The starting design was an antibody Fv modelled against oxygen-independent coproporphyrinogen III oxidase from Gammaproteobacteria, possibly a single domain of the enzyme.

Target sequence: MLRGLRLSADDALRAELIQQLMCQGRADVAALAQRHAIDFATYFHDELQALAPLCADGLADYRDGTIQATARGRPLLRLIAMCFDRYLRQPAQPAPYSRAI

Starting heavy chain (HC) and light chain (LC): VH: DVQLQESGPSLVKPSQTLSLTCSVTGDSSNLILWSWIRKFPGNRLEYMGYVDFAGYVEYNPSLKSRISITRDTSKNQYYLDLNSVTTEDTATYYCANLHYGYWGQGTLVTVSA VL: DIVLTQSPATLSVTPGNSVSLSCRASQSVSSYLHWYQQKSHESPRLLIKAASTRLSGIPSRFSGSGSGTDFTLSINSVETEDFGMYFCQQSLVSPPTFGGGTKLEIK

Predicted structure:
């Protein structure tokens, strides 16, 4: 192994969320937040701003502690899940939004 | 330009429910979550909880049995209910959007017999 | 809960001098550490997000540094308008918590 990768707690959290969405079409974000001891909407503020128009377009539902794809959104699971990929979301964005309060 | 303003009673008796309203004015279309924070005598700040654009709530565990945060999006208002108050709940209460750093002016609530 | 310990509790400074305020977390908060200023009878004002990102409209004499458990707010050439309370706040671990504050006062 020429170079090892180290996964931060943030990387692990995001991977868990993305995997739930990709594999199940839904994520129990209340349980995820509780297991990782985070405030979900504060932690993922910028990601939820990206998700909001997908919800408005009827591709995803975010309610009752769950994010899930609708029937219309199931073909676009990768689009929904990529809202939570740090490496796709953060290049060149004006600073202070990510996990700021 | 966004403004937040707290309103509600300034005096509440022990064992009653403290109920506050946060009214949001101006262009708030970018705001997706609203938090309640209180400042005790002696300058200690405590995060109480939030509600987001989809109605998801998260509460400080220390308050979980007594707190409720709700919203009325048609009025652009956000509500705090804190049940069974004691004198230890005396504080200045703020509503805020913490991501952008928007805070209301704060309202002092005194819990006293 | 993550405890944020701010030091010193009170810092007396002559305007024009530079100061550093410390915030130490009881466990790593990565870069999820934010700085506020609060003057008497005012609401908190967000100065620095994510350890080092200064908000728009905040004077360049304010800067933040650190990661993990040790964080510093620096004020170069303190102005008379800078006196007041300074708080740190973490948003990594639920529940979010605030430090006890540092009072910056005129010497």

Numbering is sequential along each chain, and residues without an HC or LC label belong to the target. All structures were predicted, and changes in binding reflect a model's assessment of each interface rather than measurement.

The Fv sat across a helical stretch of the target and the preceding loop. CDR-H1 and CDR-H3 met His45 and Gln49, CDR-H2 reached from Asp39 to strand residue Tyr62, and CDR-L3 lay against Ala37, Asp39 and Tyr43. Each design was built from and compared with the best so far, the incumbent.

## Design 1

HC Asp52Gly removed a CDR-H2 side chain that hydrogen-bonded to Tyr62 and packed against it. The mutation was computed to be unfavorable. No reliable pose emerged, suggesting that the aspartate helped to fix the loop against the target's strand.

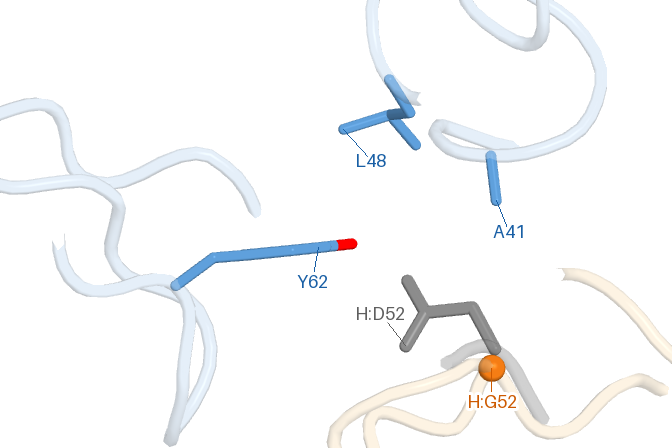
HC Asp52Gly overlaid on the incumbent's pose, with the old side chain gray, the new residue orange, and target Ala41, Leu48 and Tyr62 blue. Throughout, dashed lines are the polar contacts of just the one model drawn; a bond that most other predictions lack is treated as absent in the text.

## Design 2

HC Leu33Asp, at a CDR-H1 position resting on Ala41 and His45, was paired with LC Ser31Trp, at a CDR-L1 position without stable target contact. The calculation disfavored the pair and could not place the Fv confidently. Burying a carboxylate may have been costly, although the bulky tryptophan could also have contributed.

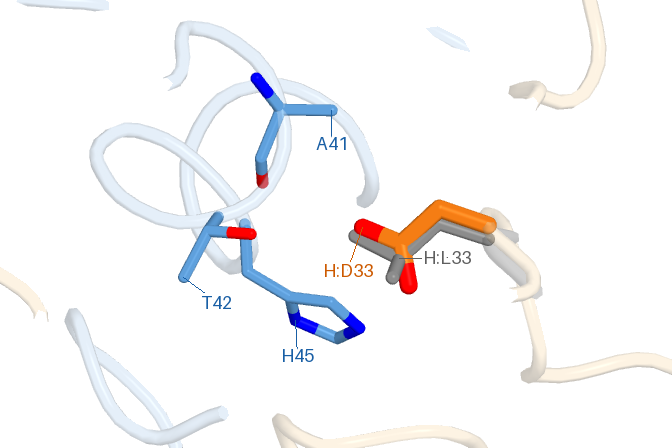
HC Leu33Asp overlaid on the incumbent's pose, near Ala41, Thr42 and His45.

## Design 3

HC Ala54Met lengthened a CDR-H2 residue that packed against Tyr62. It was expected to reduce affinity. The binding mode became uncertain, perhaps because a space suited to a methyl group could not hold methionine.

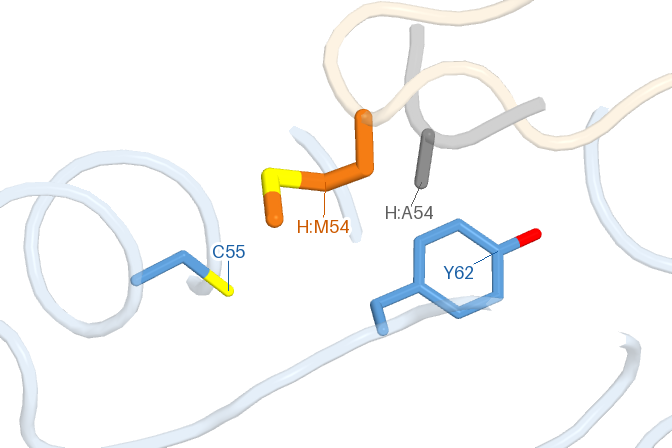
HC Ala54Met with Cys55 and Tyr62.

## Design 4

HC Glu58Asn replaced a CDR-H2 carboxylate lying close to the negatively charged Asp39. The calculation favored this design, which became the incumbent. Asparagine hydrogen-bonded to Asp39, so the gain probably came from exchanging charge repulsion for a neutral donor.

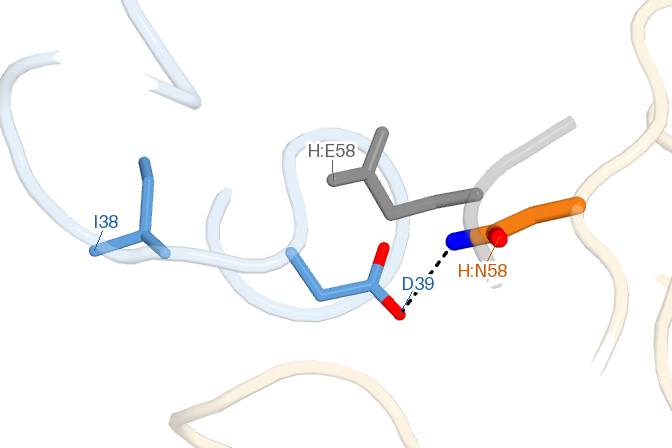
HC Glu58Asn with Ile38 and Asp39.

## Design 5

HC Ile32Pro altered the CDR-H1 residue packed against His45, Leu48 and Gln49. Predicted affinity was essentially unchanged, and the incumbent stayed. Proline kept all three contacts in a shifted pose. Hydrogen bonds from HC Asn30 to Gln49 and HC His99 to His45 gave way to bonds from HC Asn97 to His45 and LC Tyr32 to Tyr43, an apparently even exchange.

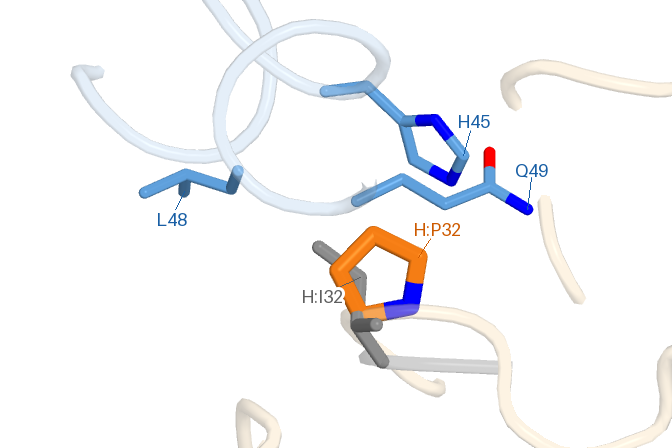
HC Ile32Pro with His45, Leu48 and Gln49.

## Design 6

LC Val93Ala trimmed a CDR-L3 residue that only grazed Ala37. It was computed to be strongly favorable and was carried forward. Alanine itself merely brushed Ala37, Ile38 and Asp39, but the pose shifted: HC Tyr50 gained packing against Thr42, and LC Tyr32 hydrogen-bonded to the Tyr43 backbone. Removing the branched side chain may have let the Fv settle more snugly against the target.

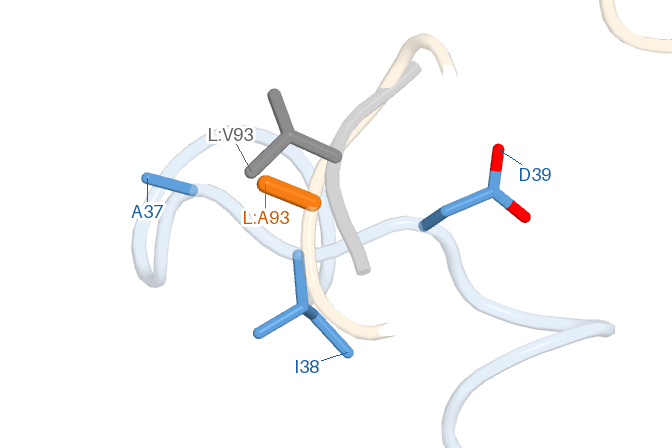
LC Val93Ala with Ala37, Ile38 and Asp39.

## Design 7

HC Ile32Tyr enlarged the residue lying on His45, Leu48 and Gln49, while LC Ala93Gly removed a methyl group lightly touching the target loop. Together they were expected to reduce affinity greatly. Tyrosine packed against Gln49 and Ala52 but left His45 and Leu48, and LC Tyr32 lost its bond to Tyr43. Glycine kept the faint loop contacts. An oversized ring or a more flexible CDR-L3 could each have been responsible.

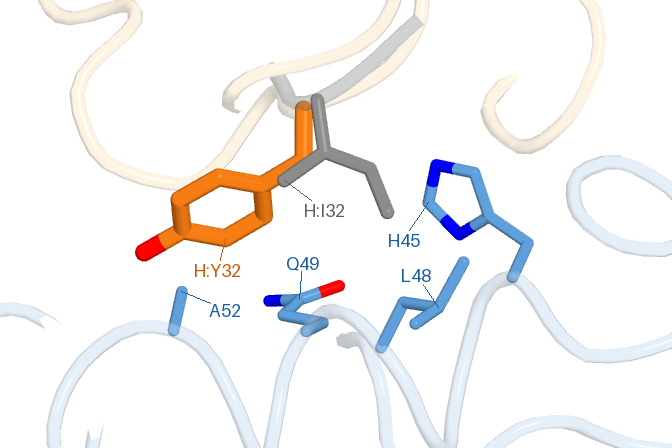
HC Ile32Tyr with His45, Leu48, Gln49 and Ala52.

## Design 8

HC Tyr50Ser shortened a CDR-H2 residue that, in the incumbent, hydrogen-bonded to Asp39 and packed against Asp39, Ala41 and Thr42. The mutation was disfavored by the calculation. Serine scarcely reached Asp39, and the pose moved, breaking bonds from LC Tyr32 to Tyr43, the LC Ser91 backbone to Thr42, and the LC Leu92 backbone to that of Asp39. The ring thus seemed to support the neighboring light-chain contacts as well.

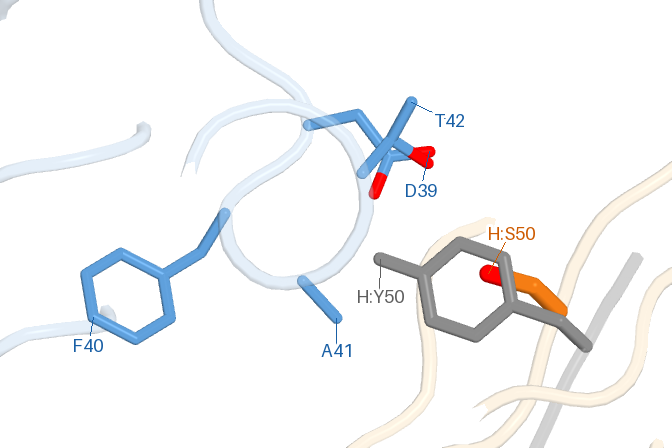
HC Tyr50Ser with Asp39, Phe40, Ala41 and Thr42.

## Design 9

HC Ile32Leu reshaped the side chain against His45, Leu48 and Gln49, and HC Tyr50Asp replaced the ring spanning Asp39, Ala41 and Thr42. The combination was computed to be highly unfavorable. No dependable pose was found. Losing the ring while placing a negative charge near Asp39 was a plausible cause, but leucine was not tested alone.

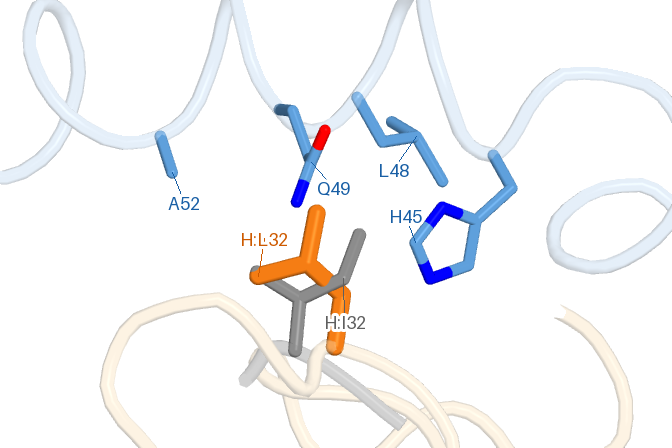
HC Ile32Leu with His45, Leu48, Gln49 and Ala52.

## Design 10

LC Tyr32Ser removed a CDR-L1 ring that packed against Tyr43 and hydrogen-bonded to its backbone. A large reduction in affinity was expected. Serine made no lasting contact, and added packing by HC Leu33 on Ala41 and HC Tyr100 on His45 did not compensate. The side chain was presumably too short to reach Tyr43.

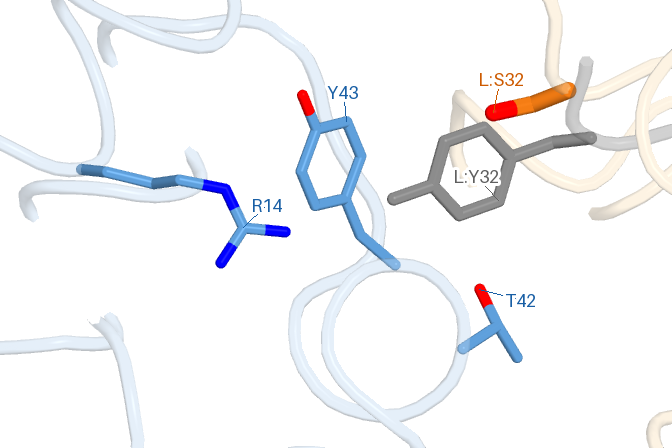
LC Tyr32Ser with Arg14, Thr42 and Tyr43.

## Design 11

HC Asp52Gly and HC Asn58His changed the CDR-H2 residues hydrogen-bonded to Tyr62 and Asp39, respectively. The calculation strongly disfavored this design. Its pose was unresolved, as it had been with the glycine alone, so the effect of histidine could not be separated.

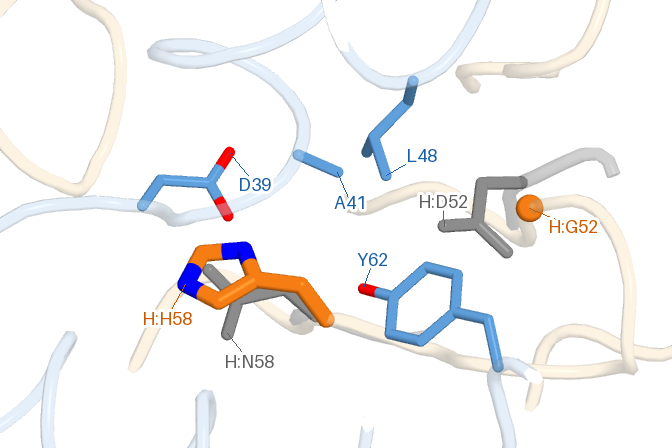
HC Asn58His and HC Asp52Gly with Asp39, Ala41, Leu48 and Tyr62.

## Design 12

LC Ser91Asn enlarged a CDR-L3 residue whose backbone hydrogen-bonded to Thr42. This mutation was computed to be very unfavorable. Asparagine packed against Thr42 but lost that bond, and the bonds from LC Tyr32 to Tyr43 and LC Leu92 to Asp39 also disappeared. The longer amide probably disturbed the close approach these backbone interactions required.

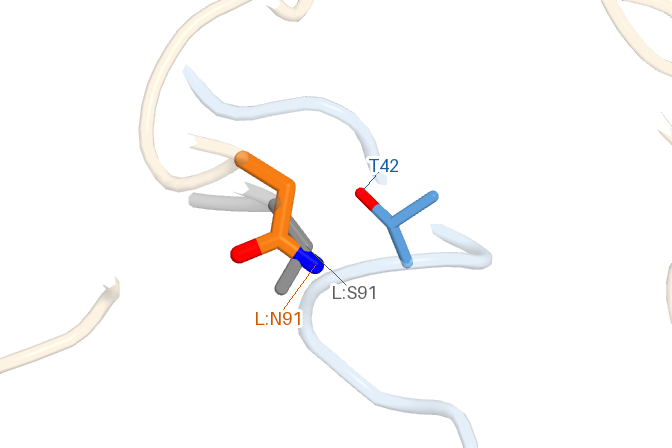
LC Ser91Asn with Thr42.

## Design 13

HC Leu33Phe enlarged a residue now packed only against His45, and LC Tyr32Lys replaced the ring that contacted and hydrogen-bonded to Tyr43. The pair was expected to reduce affinity. Phenylalanine covered Ala41, Thr42 and His45, whereas lysine hardly met Tyr43. HC Tyr50 lost Thr42, and HC Asn58 lost its bond to Asp39. Either crowding by the new ring or loss of the old one could have accounted for the decline.

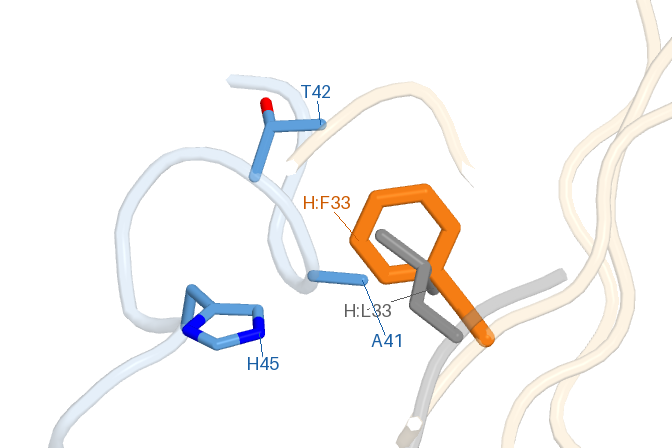
HC Leu33Phe with Ala41, Thr42 and His45.

## Design 14

HC Leu33Tyr, made alone, put an aromatic ring in place of the leucine on His45. It was disfavored by the calculation. Tyrosine contacted Ala41, Thr42 and His45, and the shifted pose added contacts elsewhere, but HC Tyr50 left Thr42 and LC Tyr32 lost its bond to Tyr43. Like phenylalanine, it appeared to compete with HC Tyr50 for space.

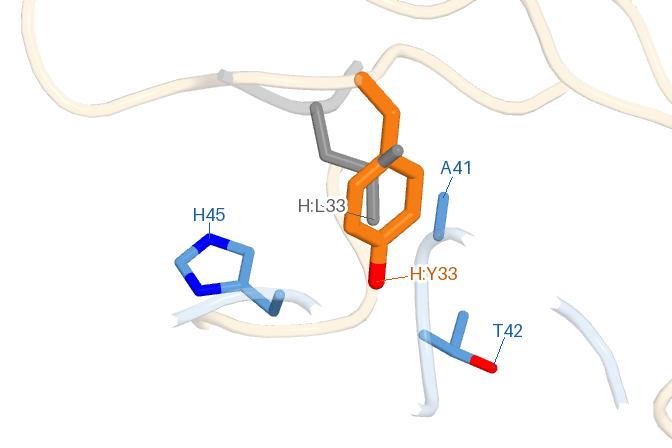
HC Leu33Tyr with Ala41, Thr42 and His45.

## Design 15

HC Asn30Lys changed a CDR-H1 residue that hydrogen-bonded to Gln49 through its backbone. The mutation was computed to be roughly neutral and was not retained. The bond persisted, consistent with an interaction that depended little on the side chain.

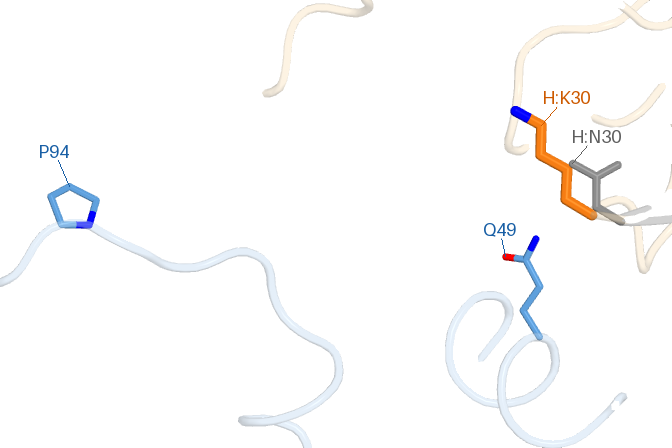
HC Asn30Lys with Gln49 and Pro94.

## Design 16

LC Tyr32Phe removed the hydroxyl from the residue packed against and hydrogen-bonded to Tyr43, while LC Pro96Leu replaced a CDR-L3 residue that skimmed Asp39 and Thr42. The design was expected to enhance affinity and became the incumbent. Phenylalanine kept the Tyr43 packing without the bond, and leucine packed against Thr42. HC Leu33 regained Ala41, although HC Tyr50 no longer packed against Thr42, nor LC Ser94 against Asp39. Neither mutation could be credited alone, but comparison with serine suggested that the ring at LC position 32 mattered more than its hydroxyl.

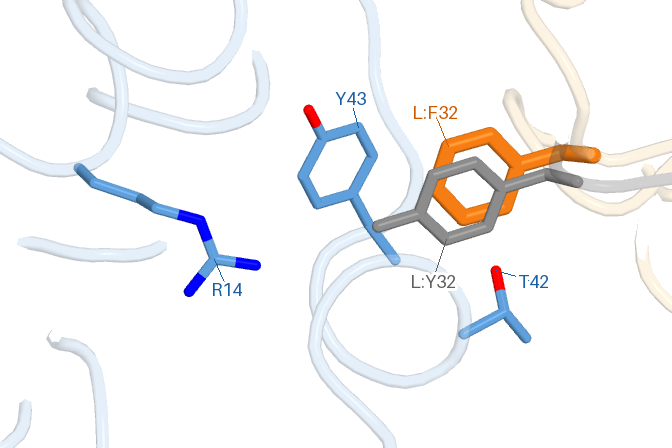
LC Tyr32Phe with Arg14, Thr42 and Tyr43.

## Design 17

LC Thr53Ala altered a CDR-L2 residue with no consistent target contact, and LC Ser91Thr added a methyl group where the backbone bonded to Thr42. The calculation showed no clear preference, so the incumbent remained. Alanine met the target's Pro96 and Tyr97, while threonine packed against Thr42 and, unlike asparagine, preserved the bond. A compact hydroxyl side chain seemed tolerable here; why the extra packing brought no gain was unclear.

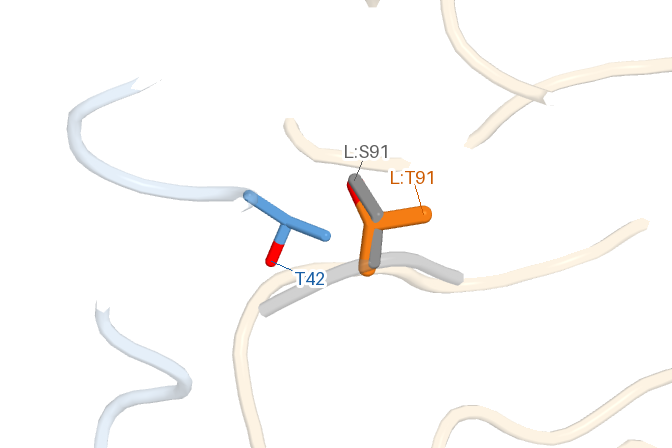
LC Ser91Thr with Thr42.

## The resulting design

Design 16 was the best overall, carrying HC Glu58Asn, LC Val93Ala, LC Tyr32Phe and LC Pro96Leu. Its interface was confidently modelled, and it was expected to enhance affinity greatly relative to the start.

Final sequences: VH: DVQLQESGPSLVKPSQTLSLTCSVTGDSSNLILWSWIRKFPGNRLEYMGYVDFAGYVNYNPSLKSRISITRDTSKNQYYLDLNSVTTEDTATYYCANLHYGYWGQGTLVTVSA VL: DIVLTQSPATLSVTPGNSVSLSCRASQSVSSFLHWYQQKSHESPRLLIKAASTRLSGIPSRFSGSGSGTDFTLSINSVETEDFGMYFCQQSLASPLTFGGGTKLEIK

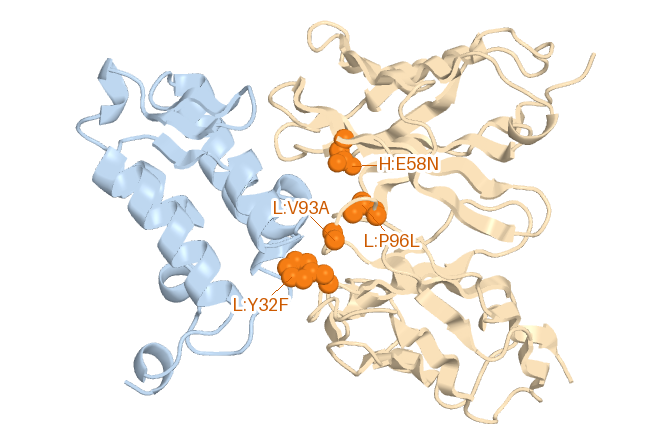
The final complex, with the target pale blue, the Fv pale orange, and side chains differing from the start as orange spheres.

## Preferences of the target

Around Asp39, the predictions favored neutral hydrogen-bond donors and disfavored a nearby carboxylate. HC Tyr50 and LC Ser94 bonded to Asp39 in the final model, whereas the HC Asn58 bond was no longer evident, suggesting that charge removal was its lasting benefit. CDR-L3 was best modelled with alanine at position 93 and serine or threonine at 91, with the backbones of positions 91 and 92 bonded to Thr42 and Asp39. The favored design also placed an aromatic ring at LC position 32 against Tyr43 and leucine at LC position 96 against Thr42.

Along the helix, the predictions favored moderately sized nonpolar residues: isoleucine or proline at HC position 32 and leucine at 33. HC His99 and HC Tyr100 supplied bonds to His45, Asp46 and Gln49, and HC Phe53 covered Leu48, Ala52, Cys55 and Tyr62, although these three binder positions were never varied. Beside Tyr62, HC Asp52 and the small HC Ala54 were preferred.

The predictions argued against shrinking HC Tyr50, HC Asp52 or the LC position 32 ring, and against tyrosine at HC position 33, methionine at HC position 54 or asparagine at LC position 91. Extra local packing was generally not favored when it cost the surrounding hydrogen bonds to the target's backbone, unless, as in the best design, the aromatic contact with Tyr43 and the CDR-L3 backbone bonds were kept without a shift in pose.